Nanobody substitutions against ComFB

An isoleucine on a target helix, touched by both CDR1 and CDR2 of the starting nanobody, was the landmark of this site on ComFB, a competence protein from Bacillota.

The target, possibly one domain of the protein: MVVNYMEEIVENYLNNVLKTDKTYADTCKCSSCMDDMMAKALNNLKPYYITTKKGEIFAEYSSLETQHQAEVITEVIKAIEFVTKNKKHQ

The starting nanobody, 123 residues long: QVQLVETGGGLVQAGGSLRLSCVASGGLSSVVLAGWFRQAPGKERDFVAGIVIRGGYTYYQDSVKGRFTISRDNAKNTVYLQMNSLKPEDTAVYYCKALDNVDTERGRYEDVWGRGTLVTVSS

Folding the sequences together gives this model.
């Protein structure tokens, strides 16, 4: 199965930032807002397509996450800020 | 617009420590992210450490985890990099970077870079 590994990386950082950074304690985390944040961040990052076996990601791809860390976190933060400013409250 | 000035570089022996400072003229209030990058001779500029200014979330390149600490002092509009247990491979020009939200109503961002400060670690 072909997947965009950047989706996994972005989701992990988005969840971690929203759970741990007090700046975003009041940020809406409903599925619609989370999908908007995911989409906004992913549209500003180069996709990285990989093949998986039964949806499992090989350990060799985890080093790519480290190489792109600063770039991904930057776009995650921008996405949170964008969605927060443009959301319609649910 | 924010302007960044780095200080604190210099020559240090391996195993030593340095503290880099990055002063944000215009202040840190519009800065969303700040961080440190470094460029060794003949190499590309590499990420070192970053911080989300308001909440304090920090993140590090694997090679510096446990040795370097990024922090900020909002009263002084300053971002710091405490570098401990320095190695010769840490020798580089260190650059401060800020992601400045230059239009809070429209969400427009600019990357701002300092001029860099040289760190030399002798063996």
């Amino acid at each position: 199965m072909v997947v965009n590994y950047m989706e996994e990386i972005v989701e992990n950082y988005l969840n971690n930032v929203l759970k741990t950074d007090k700046t975003y304690a009041d940020t809406c985390k409903c599925s619609s807002c989370m999908d908007d944040m995911m989409a906004k961040a992913l549209n500003n990052l180069k996709p990285y397509y990989i093949t998986t076996k039964k949806g499992e990601i090989f350990a060799e791809y985890s080093s790519l996450e480290t190489q792109h860390q600063a770039e991904v976190i930057t776009e995650v933060i921008k996405a949170i800020e964008f969605v927060t400013k443009n959301k319609k409250h649910q | 617009q924010v302007q960044l000035v780095e200080t604190g570089g210099g020559l240090v022996q391996a195993g030593g420590s340095l503290r880099l400072s990055c002063v944000a003229s215009g202040g840190l209030s519009s800065v969303v992210l700040a961080g440190w990058f470094r460029q060794a001779p003949g190499k590309e500029r590499d990420f070192v450490a970053g911080i989300v200014i308001r909440g304090g979330y920090t993140y590090y390149q694997d090679s510096v985890k446990g040795r370097f600490t990024i922090s900020r002092d909002n009263a002084k509009n300053t971002v710091y990099l405490q570098m401990n247990s320095l190695k010769p491979e840490d020798t580089a020009v260190y650059y401060c970077k800020a992601l400045d939200n230059v239009d809070t109503e429209r969400g427009r961002y600019e990357d701002v870079w300092g001029r860099g400060t040289l760190v030399t670690v002798s063996s």

Every structure and every verdict on binding here came from prediction, not measurement. Numbering runs sequentially along each chain and follows no antibody scheme. All substitutions were in the binder, and each round was compared with the template, the best design up to that point.

Round 1. In Y59E+T104S, the original CDR2 tyrosine lay against target Q69 and I73, and the CDR3 threonine hydrogen-bonded to the backbone-linked site at target K85. The pair was predicted to be severely damaging and was dropped. No reliable complex emerged. A charge beside I73 may have been costly, but neither substitution was tested alone.

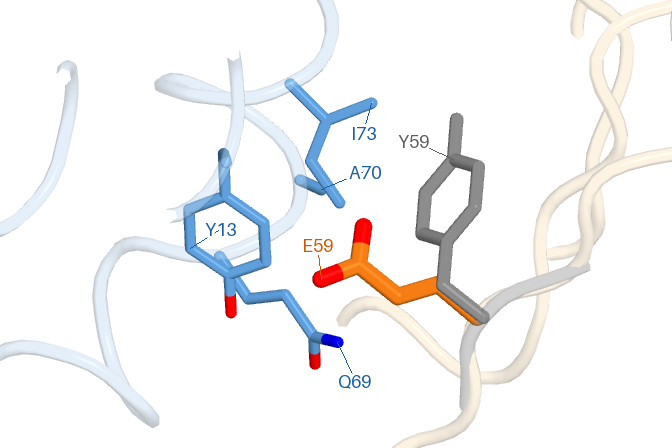
Y59E overlaid on the earlier pose near target Y13, Q69, A70 and I73, with the old side chain gray, the new one orange and target residues blue. Dashes in these pictures mark polar contacts in a single prediction; the text follows the consensus of the predictions, so the two can differ.

Round 2. L33F+Y57F replaced a CDR1 leucine touching target T74 and I77, and a CDR2 tyrosine touching target N16, V17 and D21, with a hydrogen bond to N16 and a backbone one to D21. The modelled interface deteriorated sharply, and the template stood. The variant could not be placed confidently, leaving the cause unresolved.

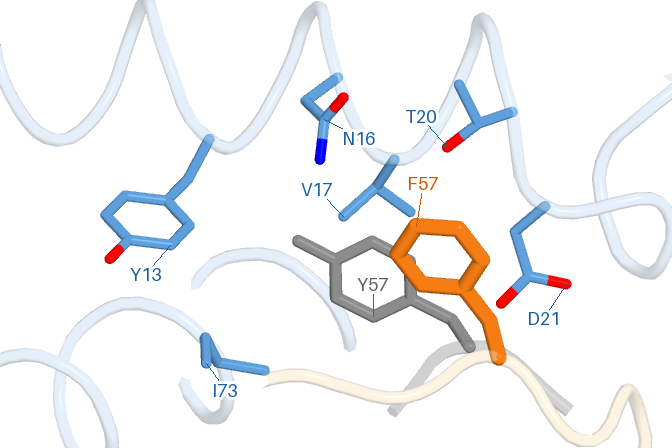
Y57F with target N16, V17, D21 and their neighbours.

Round 3. V32P changed a CDR1 valine that rested on target I77. It was predicted to strengthen binding and became the template. Proline kept I77 and reached target E81, while binder G56 gained a backbone hydrogen bond to target D21. Proline restricts backbone rotation, so it may have held CDR1 in a suitable shape.

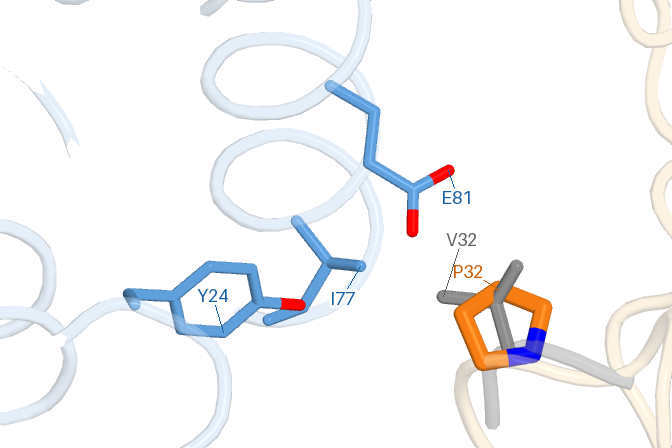
V32P beside target Y24, I77 and E81.

Round 4. L33R+E105R put arginines in place of the leucine against target T74 and I77 and a CDR3 glutamate that grazed target K85. The variant underperformed badly in silico and was discarded. Its binding position was uncertain. Burying a charge at 33 or bringing one near K85 could each have been responsible.

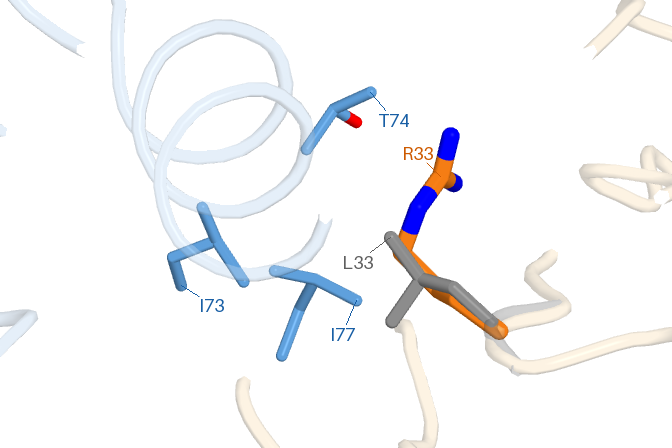
L33R overlaid on the earlier pose, with target I73, T74 and I77.

Round 5. V52I+T104P altered a CDR2 valine contacting target D21 and I77, and the threonine with the backbone hydrogen bond to target K85. The modelled interface improved, and both were carried forward. I52 added target V17 and Y24, whereas P104 only brushed K85. The extra methyl group plausibly filled a hydrophobic gap, although proline may also have helped by stiffening CDR3.

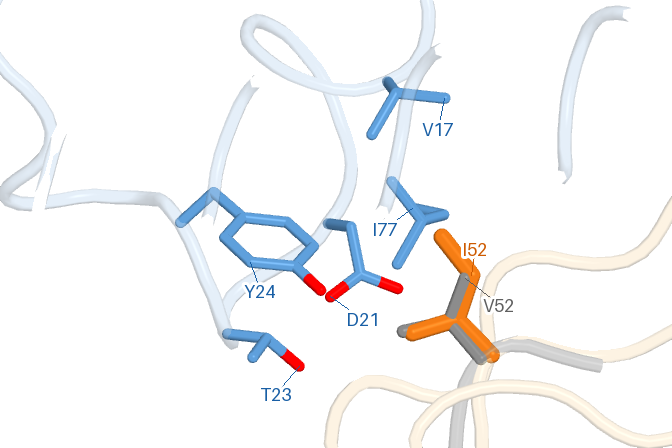
V52I among target V17, D21, T23, Y24 and I77.

Round 6. Y59I removed the ring lying against target Q69 and I73. It was predicted to be tolerated, without displacing the template. Isoleucine touched target Y13 and I73, while binder framework residues F37 and F47 picked up target A70 and Q69, respectively. A nonpolar side chain apparently sufficed here.

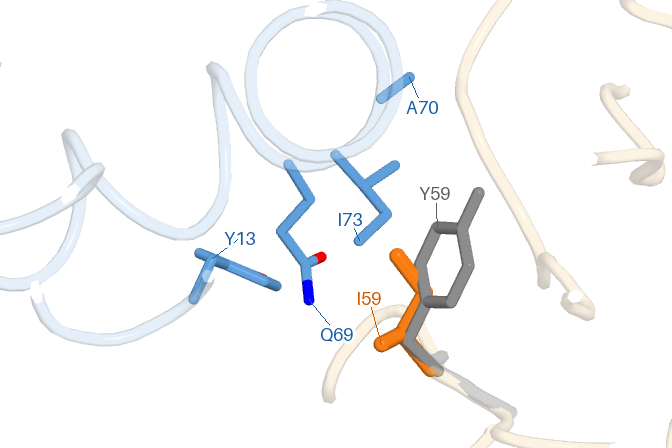
Y59I with target Y13, Q69, A70 and I73.

Round 7. Y57L exchanged the tyrosine touching target N16, V17 and D21. Predicted binding was essentially unchanged, so the template stayed. Leucine lost N16 but retained V17, D21 and the backbone hydrogen bond to D21. Binder Y59 shifted from target Q69 to Y13, and the framework gains of round 6 recurred, perhaps offsetting the loss.

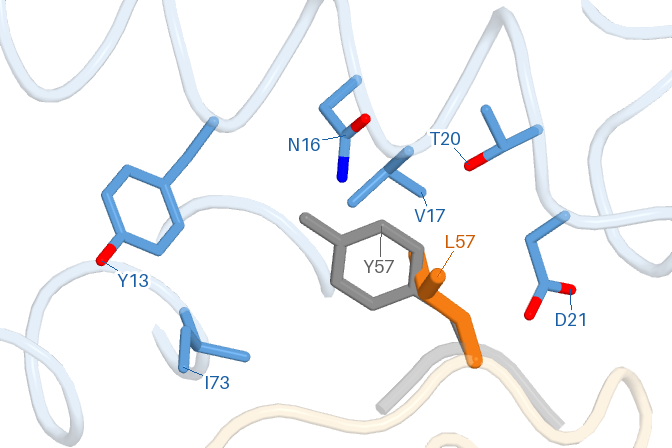
Y57L near target N16, V17 and D21.

Round 8. Y57L+N101R combined that substitution with replacement of a CDR3 asparagine that scarcely reached target E81. The pair outperformed the template in silico and succeeded it. The round 7 contacts returned, and R101 formed a salt bridge with E81. Since Y57L alone had been neutral, the gain probably came from the long, positive arginine.

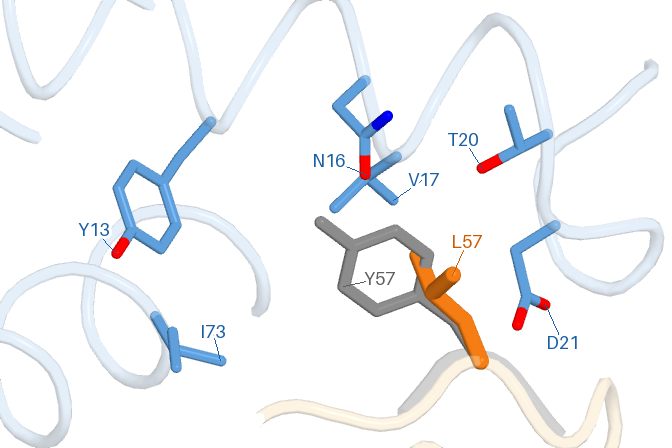
Y57L again, with target N16, V17, D21 and nearby residues.

Round 9. P32V reverted the proline resting on target I77. This was predicted to weaken binding, and proline was kept. Valine still touched I77, but binder E105 lost target K85 and N86, and binder P104 traded packing against K85 for a backbone hydrogen bond. These distant changes suggested that proline influenced how the whole nanobody sat.

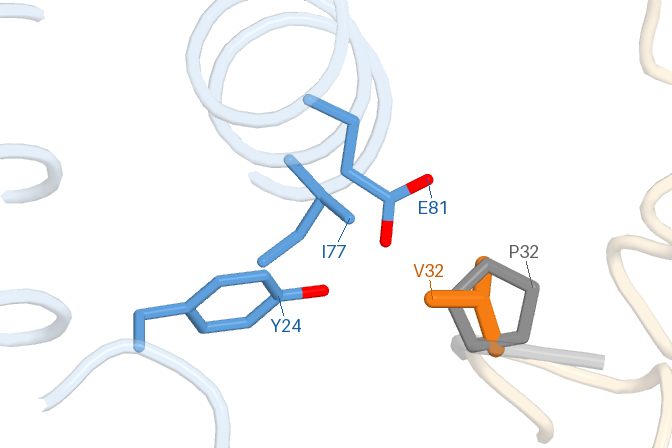
P32V beside target Y24, I77 and E81.

Round 10. E110D shortened a CDR3 glutamate that had no persistent target contact. The modelled interface held steady, as did the template. Aspartate made no lasting contact either, consistent with a position outside the interface.

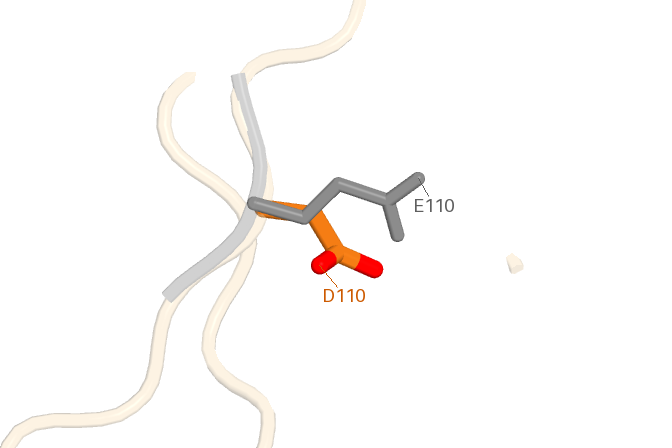
E110D, with no target residue close enough to draw.

Round 11. I52L moved the branch point of the side chain contacting target V17, D21, Y24 and I77. The substitution was predicted to be tolerated but was not adopted. Leucine lost only V17, so similar hydrophobic volume seemed to matter more than exact shape.

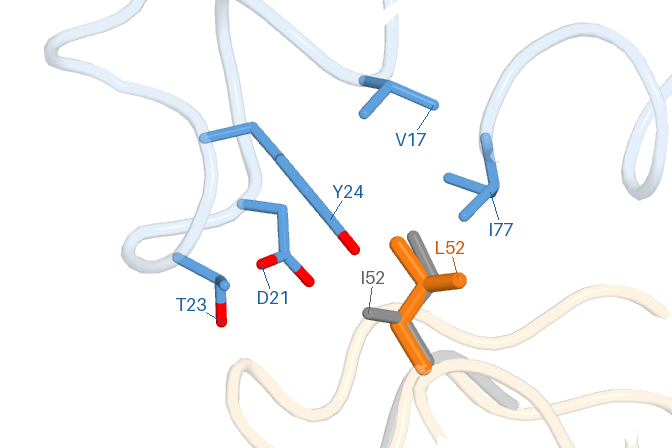
I52L among target V17, D21, T23, Y24 and I77.

Round 12. I52V+G107F shrank that same isoleucine and replaced a CDR3 glycine that skimmed target F82. The variant underperformed in silico and was set aside. V52 kept only target D21. F107 reached target F82 and K85, but binder P104 and E105 lost K85, and E105 also lost target N86. Poorer filling at 52, crowding of CDR3, or both could explain the decline.

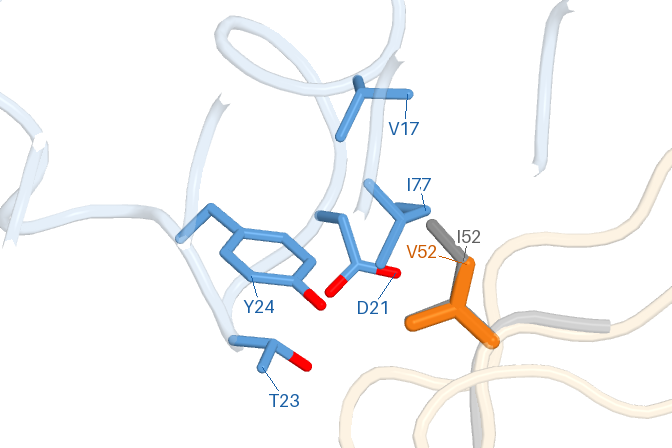
I52V with target V17, D21, T23, Y24 and I77.

Round 13. P32Y+R54L replaced the proline on target I77 and a CDR2 arginine against target T23. Binding was predicted to weaken greatly, and neither was retained. No dependable pose was obtained. Losing proline had been unfavorable in round 9, but the added bulk or the missing arginine may have contributed.

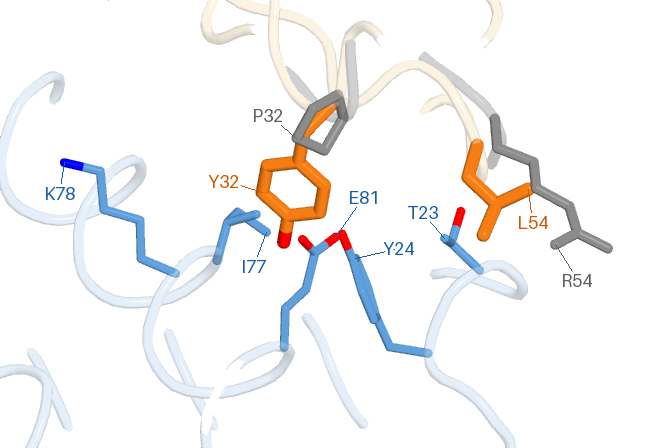
P32Y+R54L overlaid on the earlier pose, with target T23, Y24, I77, K78 and E81.

Round 14. In L33F+Y109F, the leucine touched target I73 and T74, while the CDR3 tyrosine lay against target K78 and hydrogen-bonded to target E81. The variant performed on a par with the template in silico and did not replace it. F33 contacted I73 and target I77. F109 kept K78 without the hydrogen bond, and binder R101 added packing against E81, possibly compensating. L33F had also appeared in round 2, so its effect may depend on the surrounding residues.

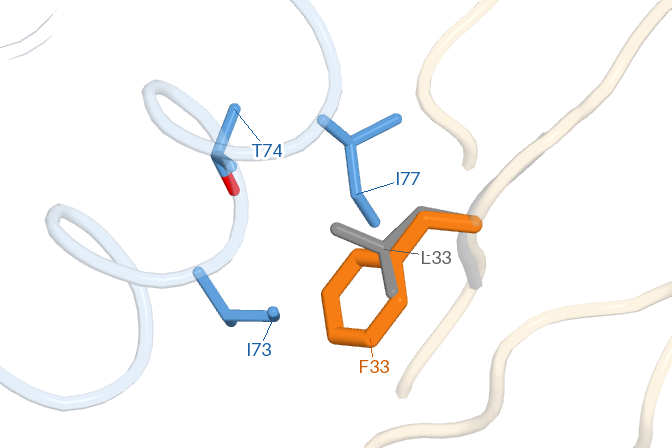
L33F against target I73, T74 and I77.

Round 15. P104L+Y109L changed the proline against target K85 and the tyrosine contacting target K78 and E81. The modelled interface deteriorated, leaving the template in place. L104 made a backbone hydrogen bond with K85, and L109 touched K78 and E81 without hydrogen bonding. Binder L33 and L99 gained target I77, but binder I52 lost target Y24, and binder E105 lost K85 and target N86. Removing either ring might have unsettled CDR3.

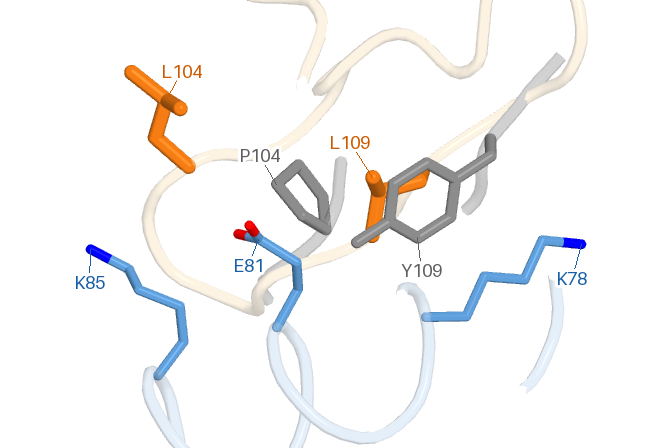
P104L+Y109L near target K78, E81 and K85.

Round 16. R101V removed the arginine salt-bridged to target E81. It was predicted to be damaging and was rejected. Valine made no sustained target contact, binder Y109 moved its hydrogen bond from E81 to the backbone of target K78, and binder E105 lost target K85. This single substitution supported the charge pairing inferred in round 8.

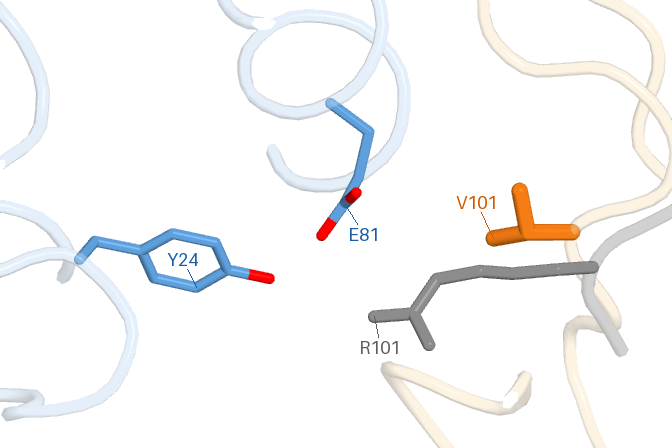
R101V with target Y24 and E81.

Round 17. L57Q+R101Y replaced the leucine against target V17 and D21, together with the arginine paired with target E81. The modelled interface deteriorated steeply, and the template survived. Q57 kept D21 and hydrogen-bonded to target T20 but lost V17. Y101 hardly reached E81, and binder Y109 lost its hydrogen bond there. The missing salt bridge probably contributed, perhaps compounded by reduced hydrophobic contact at 57.

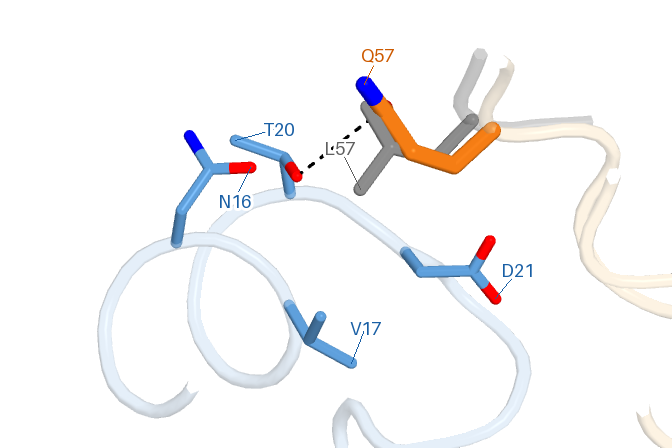
L57Q near target N16, V17, T20 and D21.

The best design overall was the round 8 template, carrying V32P+V52I+Y57L+N101R+T104P. It was predicted to bind far better than the start, with a confidently modelled interface.

Its sequence: QVQLVETGGGLVQAGGSLRLSCVASGGLSSVPLAGWFRQAPGKERDFVAGIIIRGGLTYYQDSVKGRFTISRDNAKNTVYLQMNSLKPEDTAVYYCKALDRVDPERGRYEDVWGRGTLVTVSS

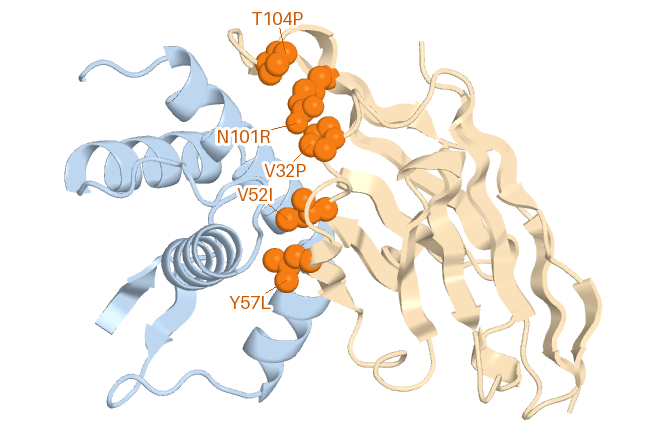
The final complex, with the target pale blue, the binder pale orange and side chains differing from the start as orange spheres.

The predictions favored nonpolar cover for the target's hydrophobic surface: proline at binder 32 against target I77, isoleucine or leucine at binder 52 between target Y24 and I77, and tyrosine or leucine at binder 57 against target V17. Target I73 suited tyrosine or isoleucine at binder 59 and leucine at binder 33, where phenylalanine was tolerated in one pairing. Binder F37 and F47 covered target A70, while CDR2 made backbone hydrogen bonds with target D21 and T23.

At the charged end of the site, the clearest predicted preference was arginine at binder 101 opposite target E81. The best design also set an aromatic ring at binder 109 against target K78, with binder P104 and E105 beside target K85.

The predictions argued against giving up binder P32 or R101. With less certainty, because these changes came in pairs, they also disfavored charges at binder 33 or 59, a smaller residue at 52, glutamine at 57, bulk at 107, and leucines at 104 and 109.